Side-chain substitutions in a minibinder against a YgjP-like metallopeptidase

A lone histidine supplies the only aromatic ring in a site made mostly of aliphatic and charged residues. The site belongs to our target, a bacterial YgjP-like metallopeptidase domain-containing protein.

Target sequence: MLKVKARRVFVQRMKTRWGRCTPASACIRLNTDLAKKPPECLEYIVVHERGHLLEPTHNERFAALLDLHLPRWQHLRKQLNRLPVRHEGWEF

Starting 70-residue minibinder: MPSAREELREVLREFRERFRGKPLSPKALLAYANALVAVDDSDDPELLRSIRRKLRSAIREFDEEERRRQ

Structure prediction before any mutation:
Amino acid sequence: MLKVKARRVFVQRMKTRWGRCTPASACIRLNTDLAKKPPECLEYIVVHERGHLLEPTHNERFAALLDLHLPRWQHLRKQLNRLPVRHEGWEF
Amino acid sequence: MPSAREELREVLREFRERFRGKPLSPKALLAYANALVAVDDSDDPELLRSIRRKLRSAIREFDEEERRRQ
């Protein structure tokens, strides 16, 4: 698993995203709508948001982190994008 | 003796299997999210064991609900 320290985890309803990372405070927020999804989807979002503690942007290094720690992440992204939360699509 | 972290990893493994392909209750969502973060990030054995207990409670509630549906 990633070698990072998240300080706090919150769950809250979100209209436009599955999760959010605030790197300065090391906080991760997760959308309560993830309760409607299988737990592997939540695991993907947790890994994704913790990854932003190391890589703030969706670059090649970020994709390599996901490939290493959750090789099936692209399949899980497709699952998340098939059901609506109001957003532009989850690219990573 | 397994460490608090190893104990939590065991329950995380069980949780993943029990809920495979199934949606989470709100309680299970919070318990699983806290466990996923803490298992890698915390060095506090009491916190890890507290989180493990909440995760195991969520599994028990799921199992009870499944029996009622049968």
């Amino acid at each position: 698993m990633l070698k990072v320290k998240a300080r706090r985890v919150f769950v809250q309803r979100m209209k436009t995203r599955w999760g959010r990372c605030t790197p300065a405070s090391a906080c991760i927020r997760l959308n309560t709508d993830l309760a409607k999804k299988p737990p592997e989807c939540l695991e993907y979002i947790v890994v994704h948001e913790r990854g932003h503690l190391l890589e703030p942007t969706h670059n090649e290094r970020f994709a390599a982190l996901l490939d290493l720690h959750l090789p099936r992440w692209q399949h899980l992204r497709k699952q998340l994008n098939r059901l609506p939360v109001r957003h532009e699509g989850w690219e990573f | 003796m397994p460490s608090a972290r190893e104990e939590l990893r065991e329950v995380l493994r069980e949780f993943r299997e029990r809920f495979r392909g199934k949606p989470l209750s709100p309680k299970a969502l919070l318990a699983y999210a806290n466990a996923l973060v803490a298992v890698d990030d915390s060095d506090d054995p009491e916190l890890l064991r507290s989180i493990r207990r909440k995760l195991r409670s969520a599994i028990r509630e799921f199992d009870e609900e499944e029996r009622r549906r049968q």

All structures and binding effects here are computed predictions, not laboratory measurements. Each mutant is built from and compared with the template, the best design so far. Substitutions always refer to the binder.

What does R56M do in helix 3, where the arginine has no lasting contact with the target?

Result: The prediction is essentially unchanged, and the template stays. Methionine also finds no steady partner, suggesting that this position lies outside the interface.

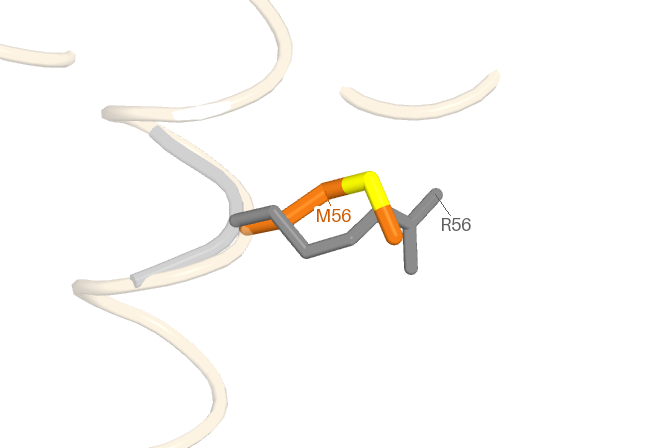
R56M, with no target residue near enough to draw; close-ups show old side chains in gray, new ones in orange and target residues in blue. The close-ups each come from a single predicted structure, whose polar contacts are dashed; the text counts only contacts that most of the models share.

Tyr32, in binder helix 2, rests on the target's Pro39 and Leu42. How does Y32L fare?

Result: It ties in silico and is not kept. Leucine reaches the same two residues, so the aromatic ring seems dispensable in this setting.

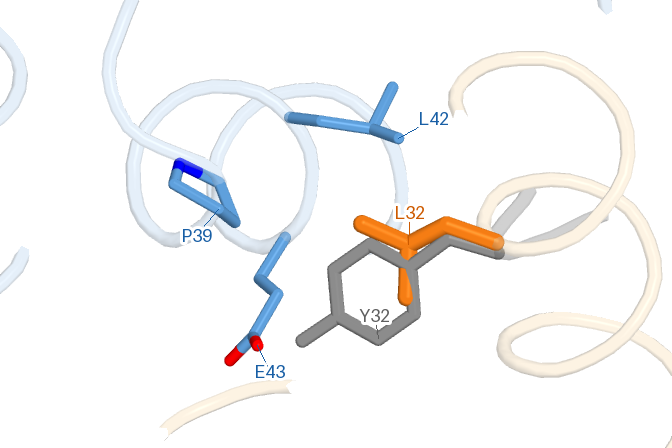
Y32L beside target Pro39, Leu42 and Glu43.

What follows from A33D, at a helix 2 alanine that grazes the target's Val9, Leu30 and Leu42?

Result: A large predicted loss. The binder can no longer be placed with confidence, probably because burying a carboxylate among nonpolar side chains strips away its water without compensation.

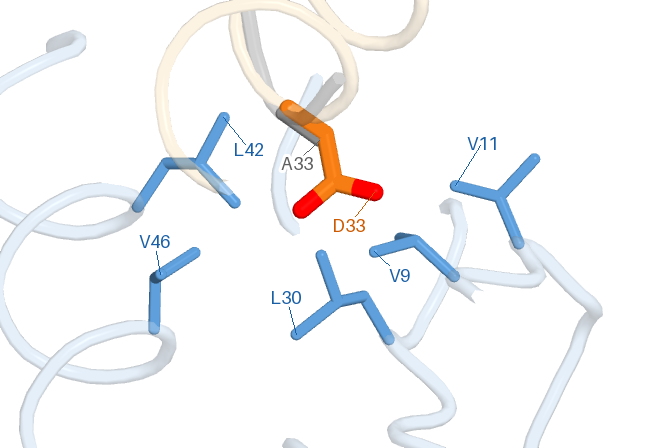
A33D overlaid on the template's pose, near target Val9, Leu30 and Leu42.

The binder's loop residue Lys22 skims target residues 37 to 39. In helix 2, Asn34 brushes target Val9, while Asp40 touches target Met1 and forms a salt bridge with target Arg50. What do K22Y, N34V and D40V do together?

Result: The mutant underperforms in silico, with no reliable placement. Losing the salt bridge may contribute, but the three effects cannot be separated.

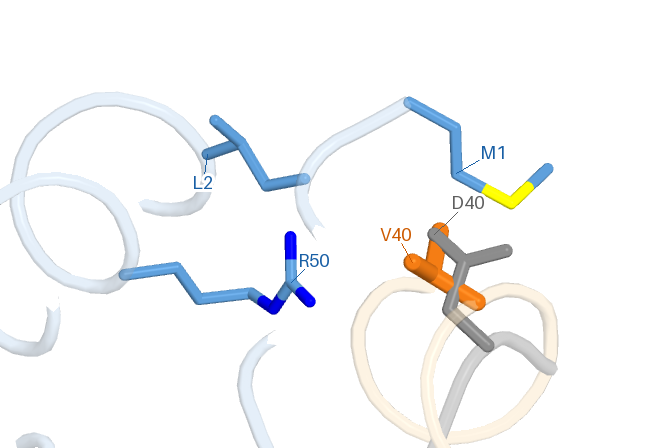
D40V with target Met1, Leu2 and Arg50.

On binder helix 1, Phe15 grazes target Pro39, Phe19 rests on it, and Arg16 pairs with target Glu43. What comes of F15Y, R16K and F19Y?

Result: No appreciable predicted change, so the template stands. Lysine keeps the salt bridge and reaches Pro39, while the tyrosines make little contact. Either positive side chain apparently serves at position 16.

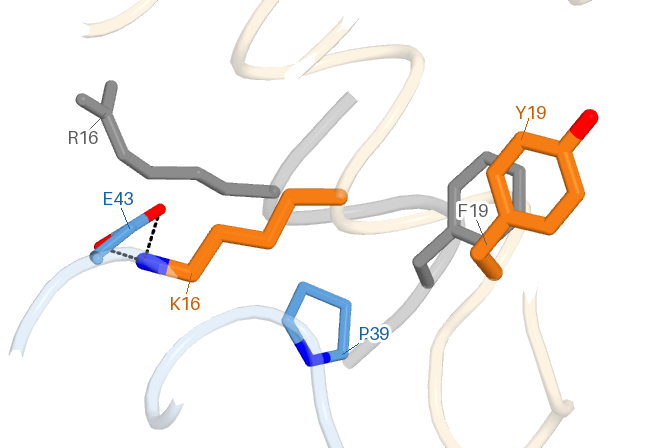
R16K and F19Y near target Pro39 and Glu43.

Asp41 in binder helix 2 engages three target residues: it lies against Lys5, hydrogen-bonds to the Ala6 backbone and pairs with Arg50. How does D41M compare?

Result: A predicted loss, with the binding mode uncertain. Methionine can reproduce neither polar interaction of the carboxylate, which is the likely cause.

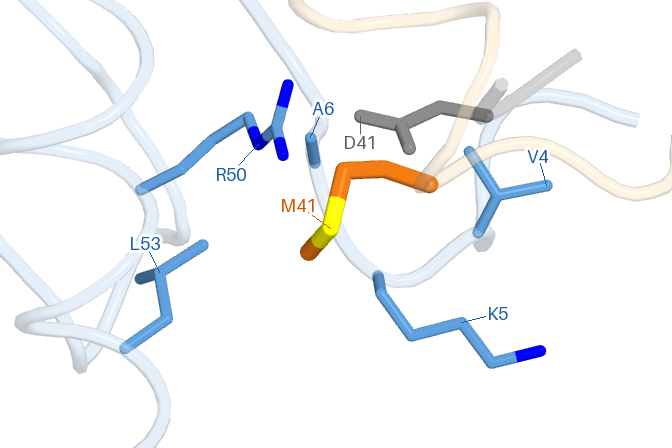
D41M among target Lys5, Ala6 and Arg50.

Consider L29E, V37I and D40K in helix 2. Leu29 nestles among target Thr32, Leu34, Ala35 and Leu42, Val37 meets target Val9, and Asp40 pairs with target Arg50. What happens?

Result: The mutant underperforms badly in silico and has no dependable pose. A charge in the nonpolar patch and a lysine facing arginine are both plausible causes.

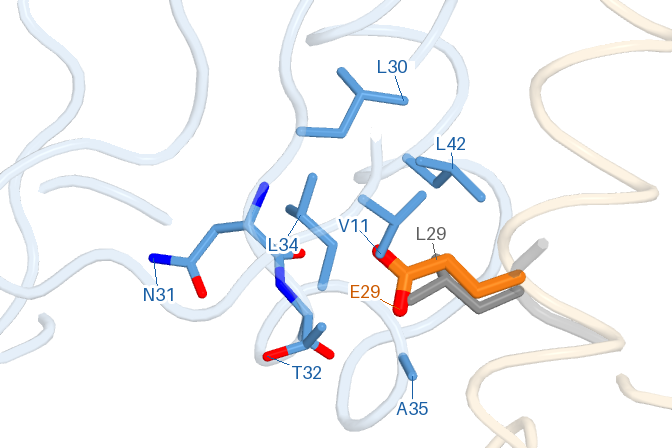
L29E with target Thr32, Leu34, Ala35 and Leu42.

The binder's loop residue Leu24 touches target Pro39 and shares a backbone hydrogen bond with target Ala35. What if L24M joins R16K, at the bridge to target Glu43, and L29V, in the patch around target Leu42?

Result: A predicted gain, and this becomes the template. The salt bridge and backbone bond persist, Met24 adds packing against target Ala35 and Leu42, and Val29 trades target Thr32 and Leu34 for Val11. The two may fill the patch better together, though no substitution is tested alone.

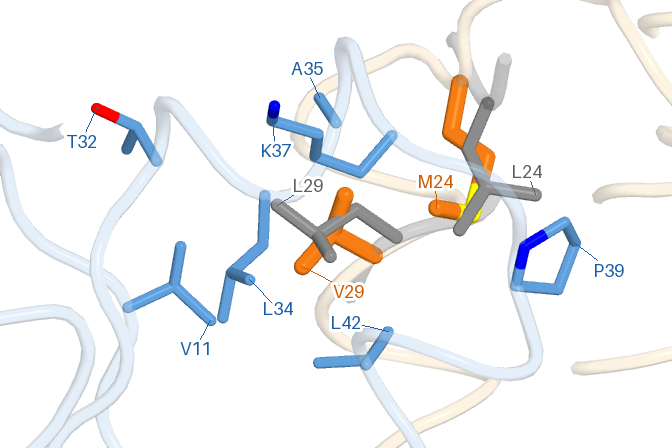
L29V and L24M around target Val11, Ala35, Pro39 and Leu42.

Binder Phe15 and Phe19 now both lie on target Pro39, and binder Leu30, in helix 2, meets target Val11. What is the effect of F15W, F19H and L30F?

Result: The trio underperforms in silico. Phe30 retains Val11, but Trp15 loses steady contact and His19 only brushes Pro39, so thinner packing on that proline may be responsible.

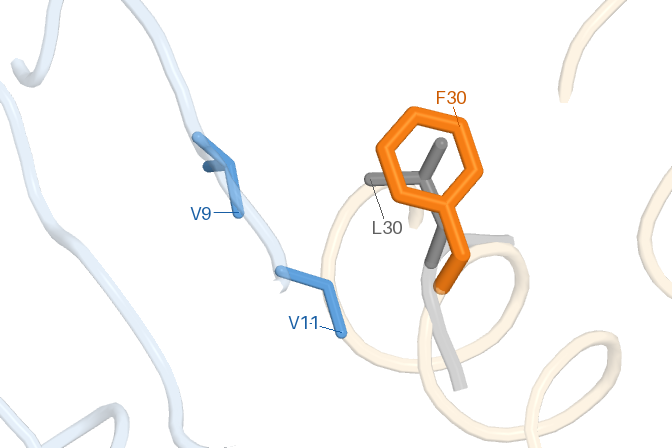
L30F beside target Val9 and Val11.

Along binder helix 2, Tyr32 covers target Pro39 and Leu42, Leu36 touches target Glu43 and Val46, and Asp40 pairs with target Arg50. How do Y32F, L36W and D40E fare?

Result: A large predicted gain, and all three are carried forward. Trp36 hydrogen-bonds to target Glu43 and spreads across it, Val46, Val47, Arg50 and His69. Phe32 lies on target Leu42 and Glu43, while binder Glu40 only grazes Arg50 and His69. The indole, with its broad face and NH donor, is the likeliest contributor, although it is not isolated.

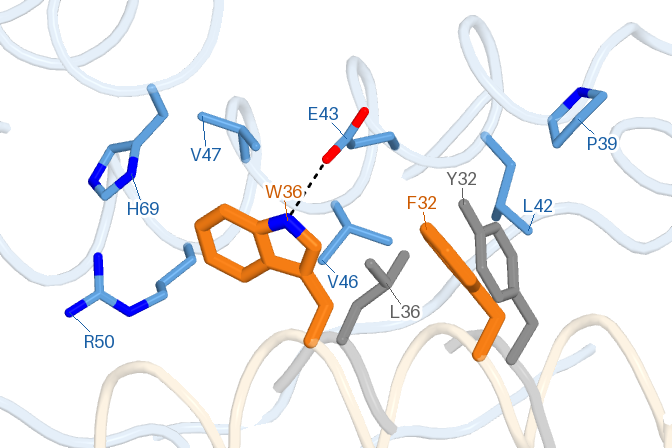
L36W and Y32F with target Leu42, Glu43, Val46, Arg50 and His69.

What about V29L, V37I and D41I? Val29 contacts target Val11, Ala35 and Leu42, Val37 meets target Ala6 and Val9, and Asp41 links to target Lys5, Ala6 and Arg50.

Result: The predicted loss is large, and no trustworthy pose emerges. Since the starting binder accommodates Leu29, suspicion falls more on removing Asp41, echoing D41M.

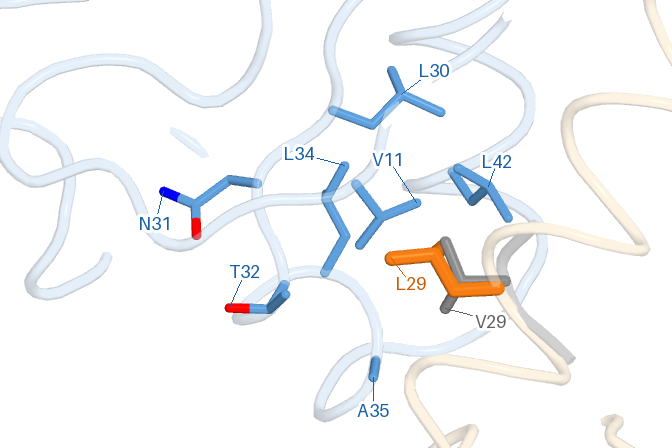
V29L near target Val11, Ala35 and Leu42.

Binder Lys16 pairs with target Glu43, Met24 covers target Ala35, Pro39 and Leu42, and binder Glu40 skims target Arg50 and His69. Where do K16L, M24L and E40D lead?

Result: To a steep predicted loss, with the binder's position unresolved. Two substitutions restore starting residues, which points toward the lost charge at position 16, though reduced packing at 24 could add to it.

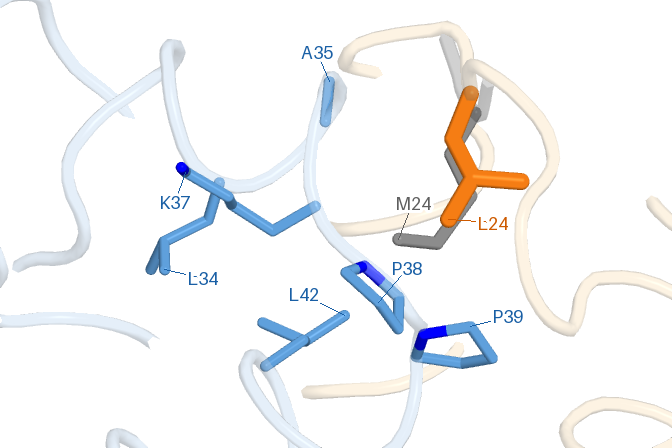
M24L overlaid on the template's pose, by target Ala35, Pro39 and Leu42.

How does the binder respond to L30R, F32L and D41T? Its Leu30 sits on target Val9 and Val11, its Phe32 on target Leu42 and Glu43, and its Asp41 between Arg50 and the Lys5 loop of the target.

Result: It underperforms severely in silico, leaving no credible pose. Leucine at 32 is tolerated in the starting design, so the charge beside two valines and the missing carboxylate are stronger suspects.

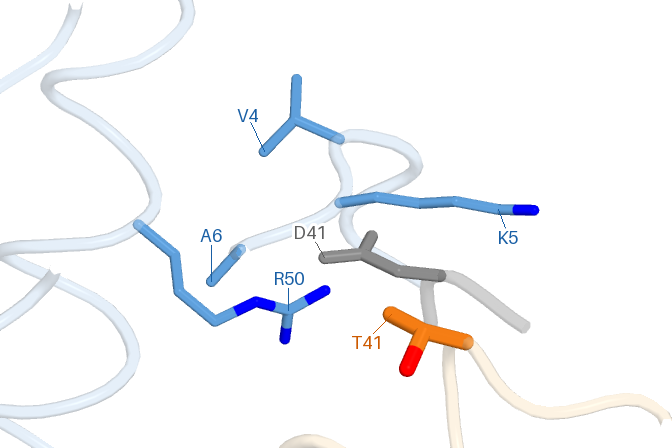
D41T with target Val4, Lys5, Ala6 and Arg50.

In the binder's loops, Pro2 has no steady partner and Arg20 pairs with the target's Glu40. What happens when P2L and R20K accompany W36L, at the ring spanning target Glu43 to His69?

Result: A large predicted loss. Leu36 reaches only target Glu43 and Val46, without the hydrogen bond, Lys20 drops the salt bridge, and Leu2 stays unengaged. This supports a role for tryptophan, though position 20 may share the blame.

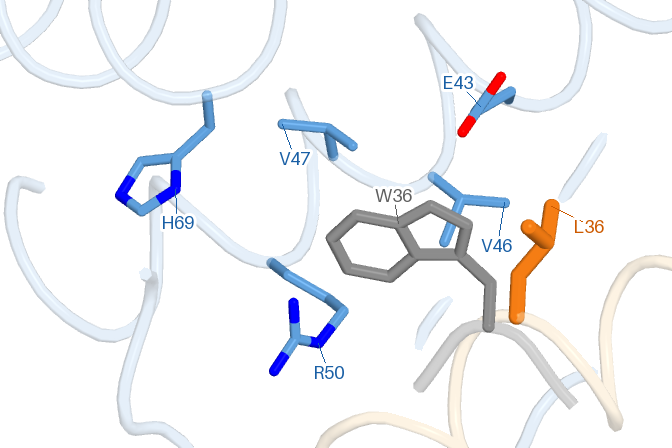
W36L against target Glu43, Val46, Val47, Arg50 and His69.

What does V29I do alone, where valine touches the target's Val11, Ala35 and Leu42?

Result: It outperforms the template in silico and replaces it. Isoleucine keeps those partners and adds target Leu30, suggesting that its extra carbon fills spare room. Elsewhere, binder Pro26 meets target Thr32 and binder Asp43 pairs with target Lys3.

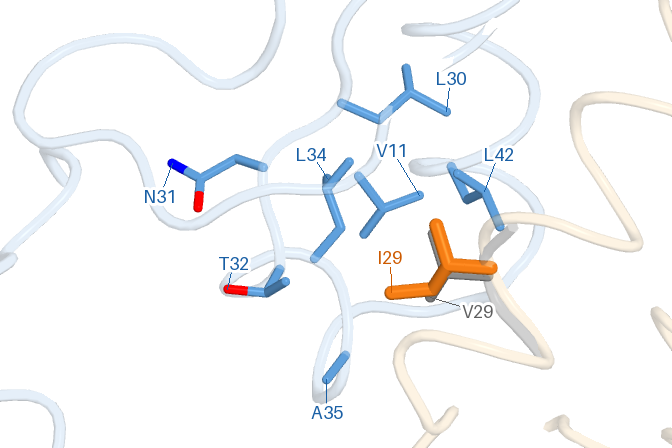
V29I among target Val11, Leu30, Ala35 and Leu42.

Binder Lys16 bridges to target Glu43, Ile29 occupies the patch by target Val11, and Trp36 extends to target His69. How do K16R, I29L and W36L compare?

Result: The mutant underperforms by a wide margin in silico. Arg16 keeps the bridge, but Leu29 exchanges target Val11 and Leu30 for Thr32 and Leu34, and Leu36 loses the hydrogen bond and much of the ring's reach. Both leucines may contribute.

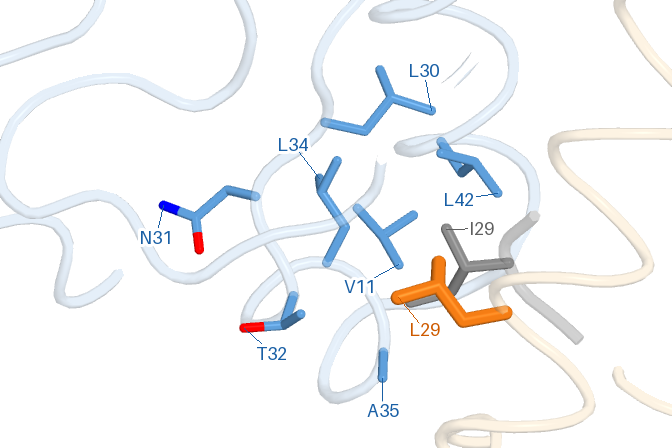
I29L with target Val11, Leu30, Thr32 and Leu34.

Arg5 in binder helix 1 lies near the like-charged target Lys3, loop residue Pro23 grazes target Ala35 and Lys36, and Pro26 in helix 2 touches target Thr32. What do R5D, P23I and P26M bring?

Result: A large predicted loss. The binder shifts, none of the new residues makes steady contact, and its Ile29 and Trp36 lose some packing. The rigid prolines may hold the loop and helix in shape, outweighing any relief of charge repulsion.

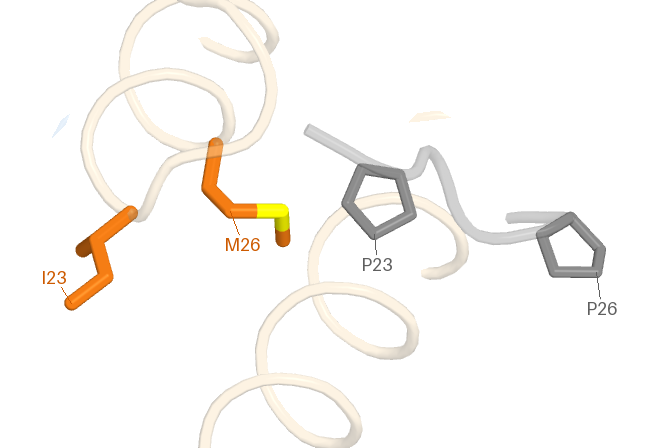
P26M and P23I, with the template overlaid on the mutant's pose and no target residue near enough to draw.

What follows from K16Q, F19G and L30Y? Lys16 contacts target Pro39 and Glu43, Phe19 brushes that proline, and binder Leu30 covers target Val9 and Val11.

Result: The mutant falls far behind in silico and cannot be reliably positioned. Possible causes include the lost charge, a helix loosened by glycine and crowding by tyrosine.

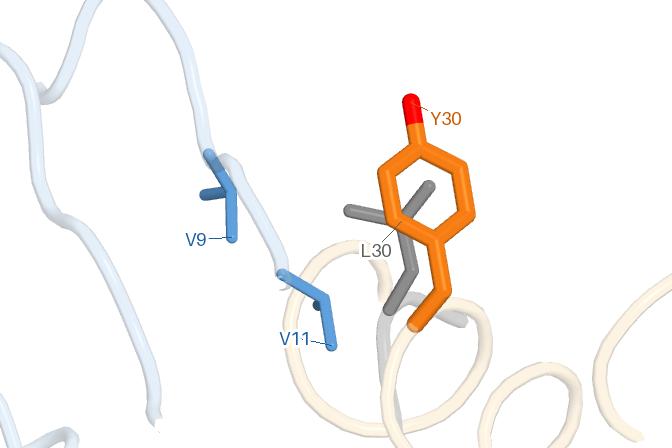
L30Y beside target Val9 and Val11.

Binder Lys16 and Arg20 pair with the target's Glu43 and Glu40, while Phe19 skims target Pro39. How do K16H, F19Y and R20L fare?

Result: The predicted loss is large, with no convincing pose. Tyr19 is tolerated in an earlier mutant, so removing two positive charges opposite the glutamates is the likelier explanation.

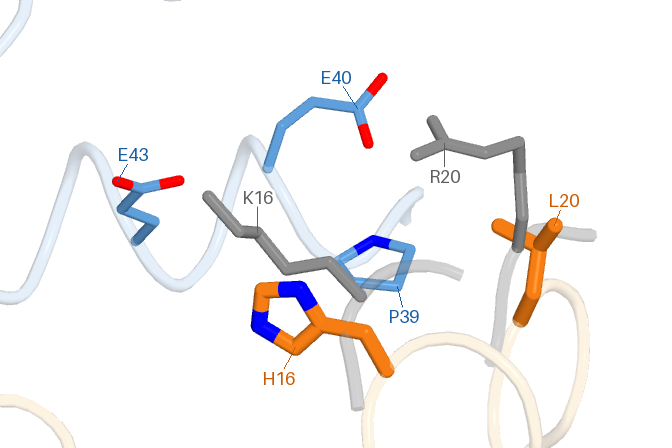
K16H and R20L near target Pro39, Glu40 and Glu43.

The best design overall is the V29I mutant, which far outperforms the start in silico and has a confidently predicted interface. Relative to the start, it carries R16K, L24M, L29I, Y32F, L36W and D40E.

Final sequence: MPSAREELREVLREFKERFRGKPMSPKAILAFANAWVAVEDSDDPELLRSIRRKLRSAIREFDEEERRRQ

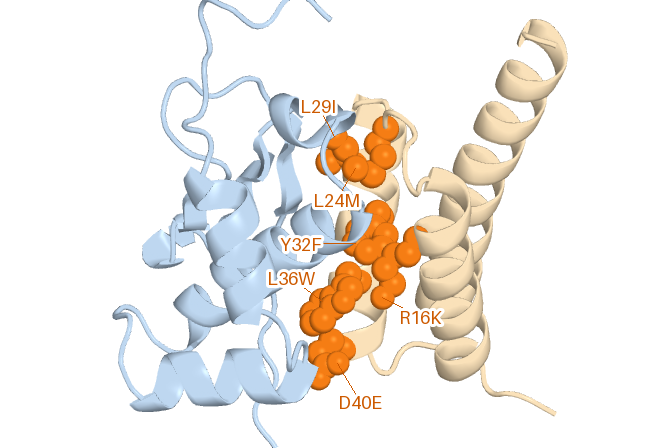
The final complex, with the target pale blue, the binder pale orange and side chains that differ from the start as orange spheres.

The predictions favor a binder with a nonpolar center flanked by complementary charges. On helix 2, they favor isoleucine at 29 for the patch around target Val11 and Leu42, and tryptophan at 36 for the surface from target Glu43 to His69. Binder Met24, Leu30 and Phe32 extend this packing, although of the retained substitutions only isoleucine shows a predicted gain on its own. At the flanks, the preferred arrangement has binder Asp41 facing target Arg50, lysine or arginine at 16 facing target Glu43, and arginine at 20 facing target Glu40.

The predictions argue most directly against aspartate at binder position 33 and against replacing Asp41. Combined substitutions also caution against charges at 29 or 30, shrinking Trp36, neutralizing positions 16 and 20, and removing the prolines at 23 and 26.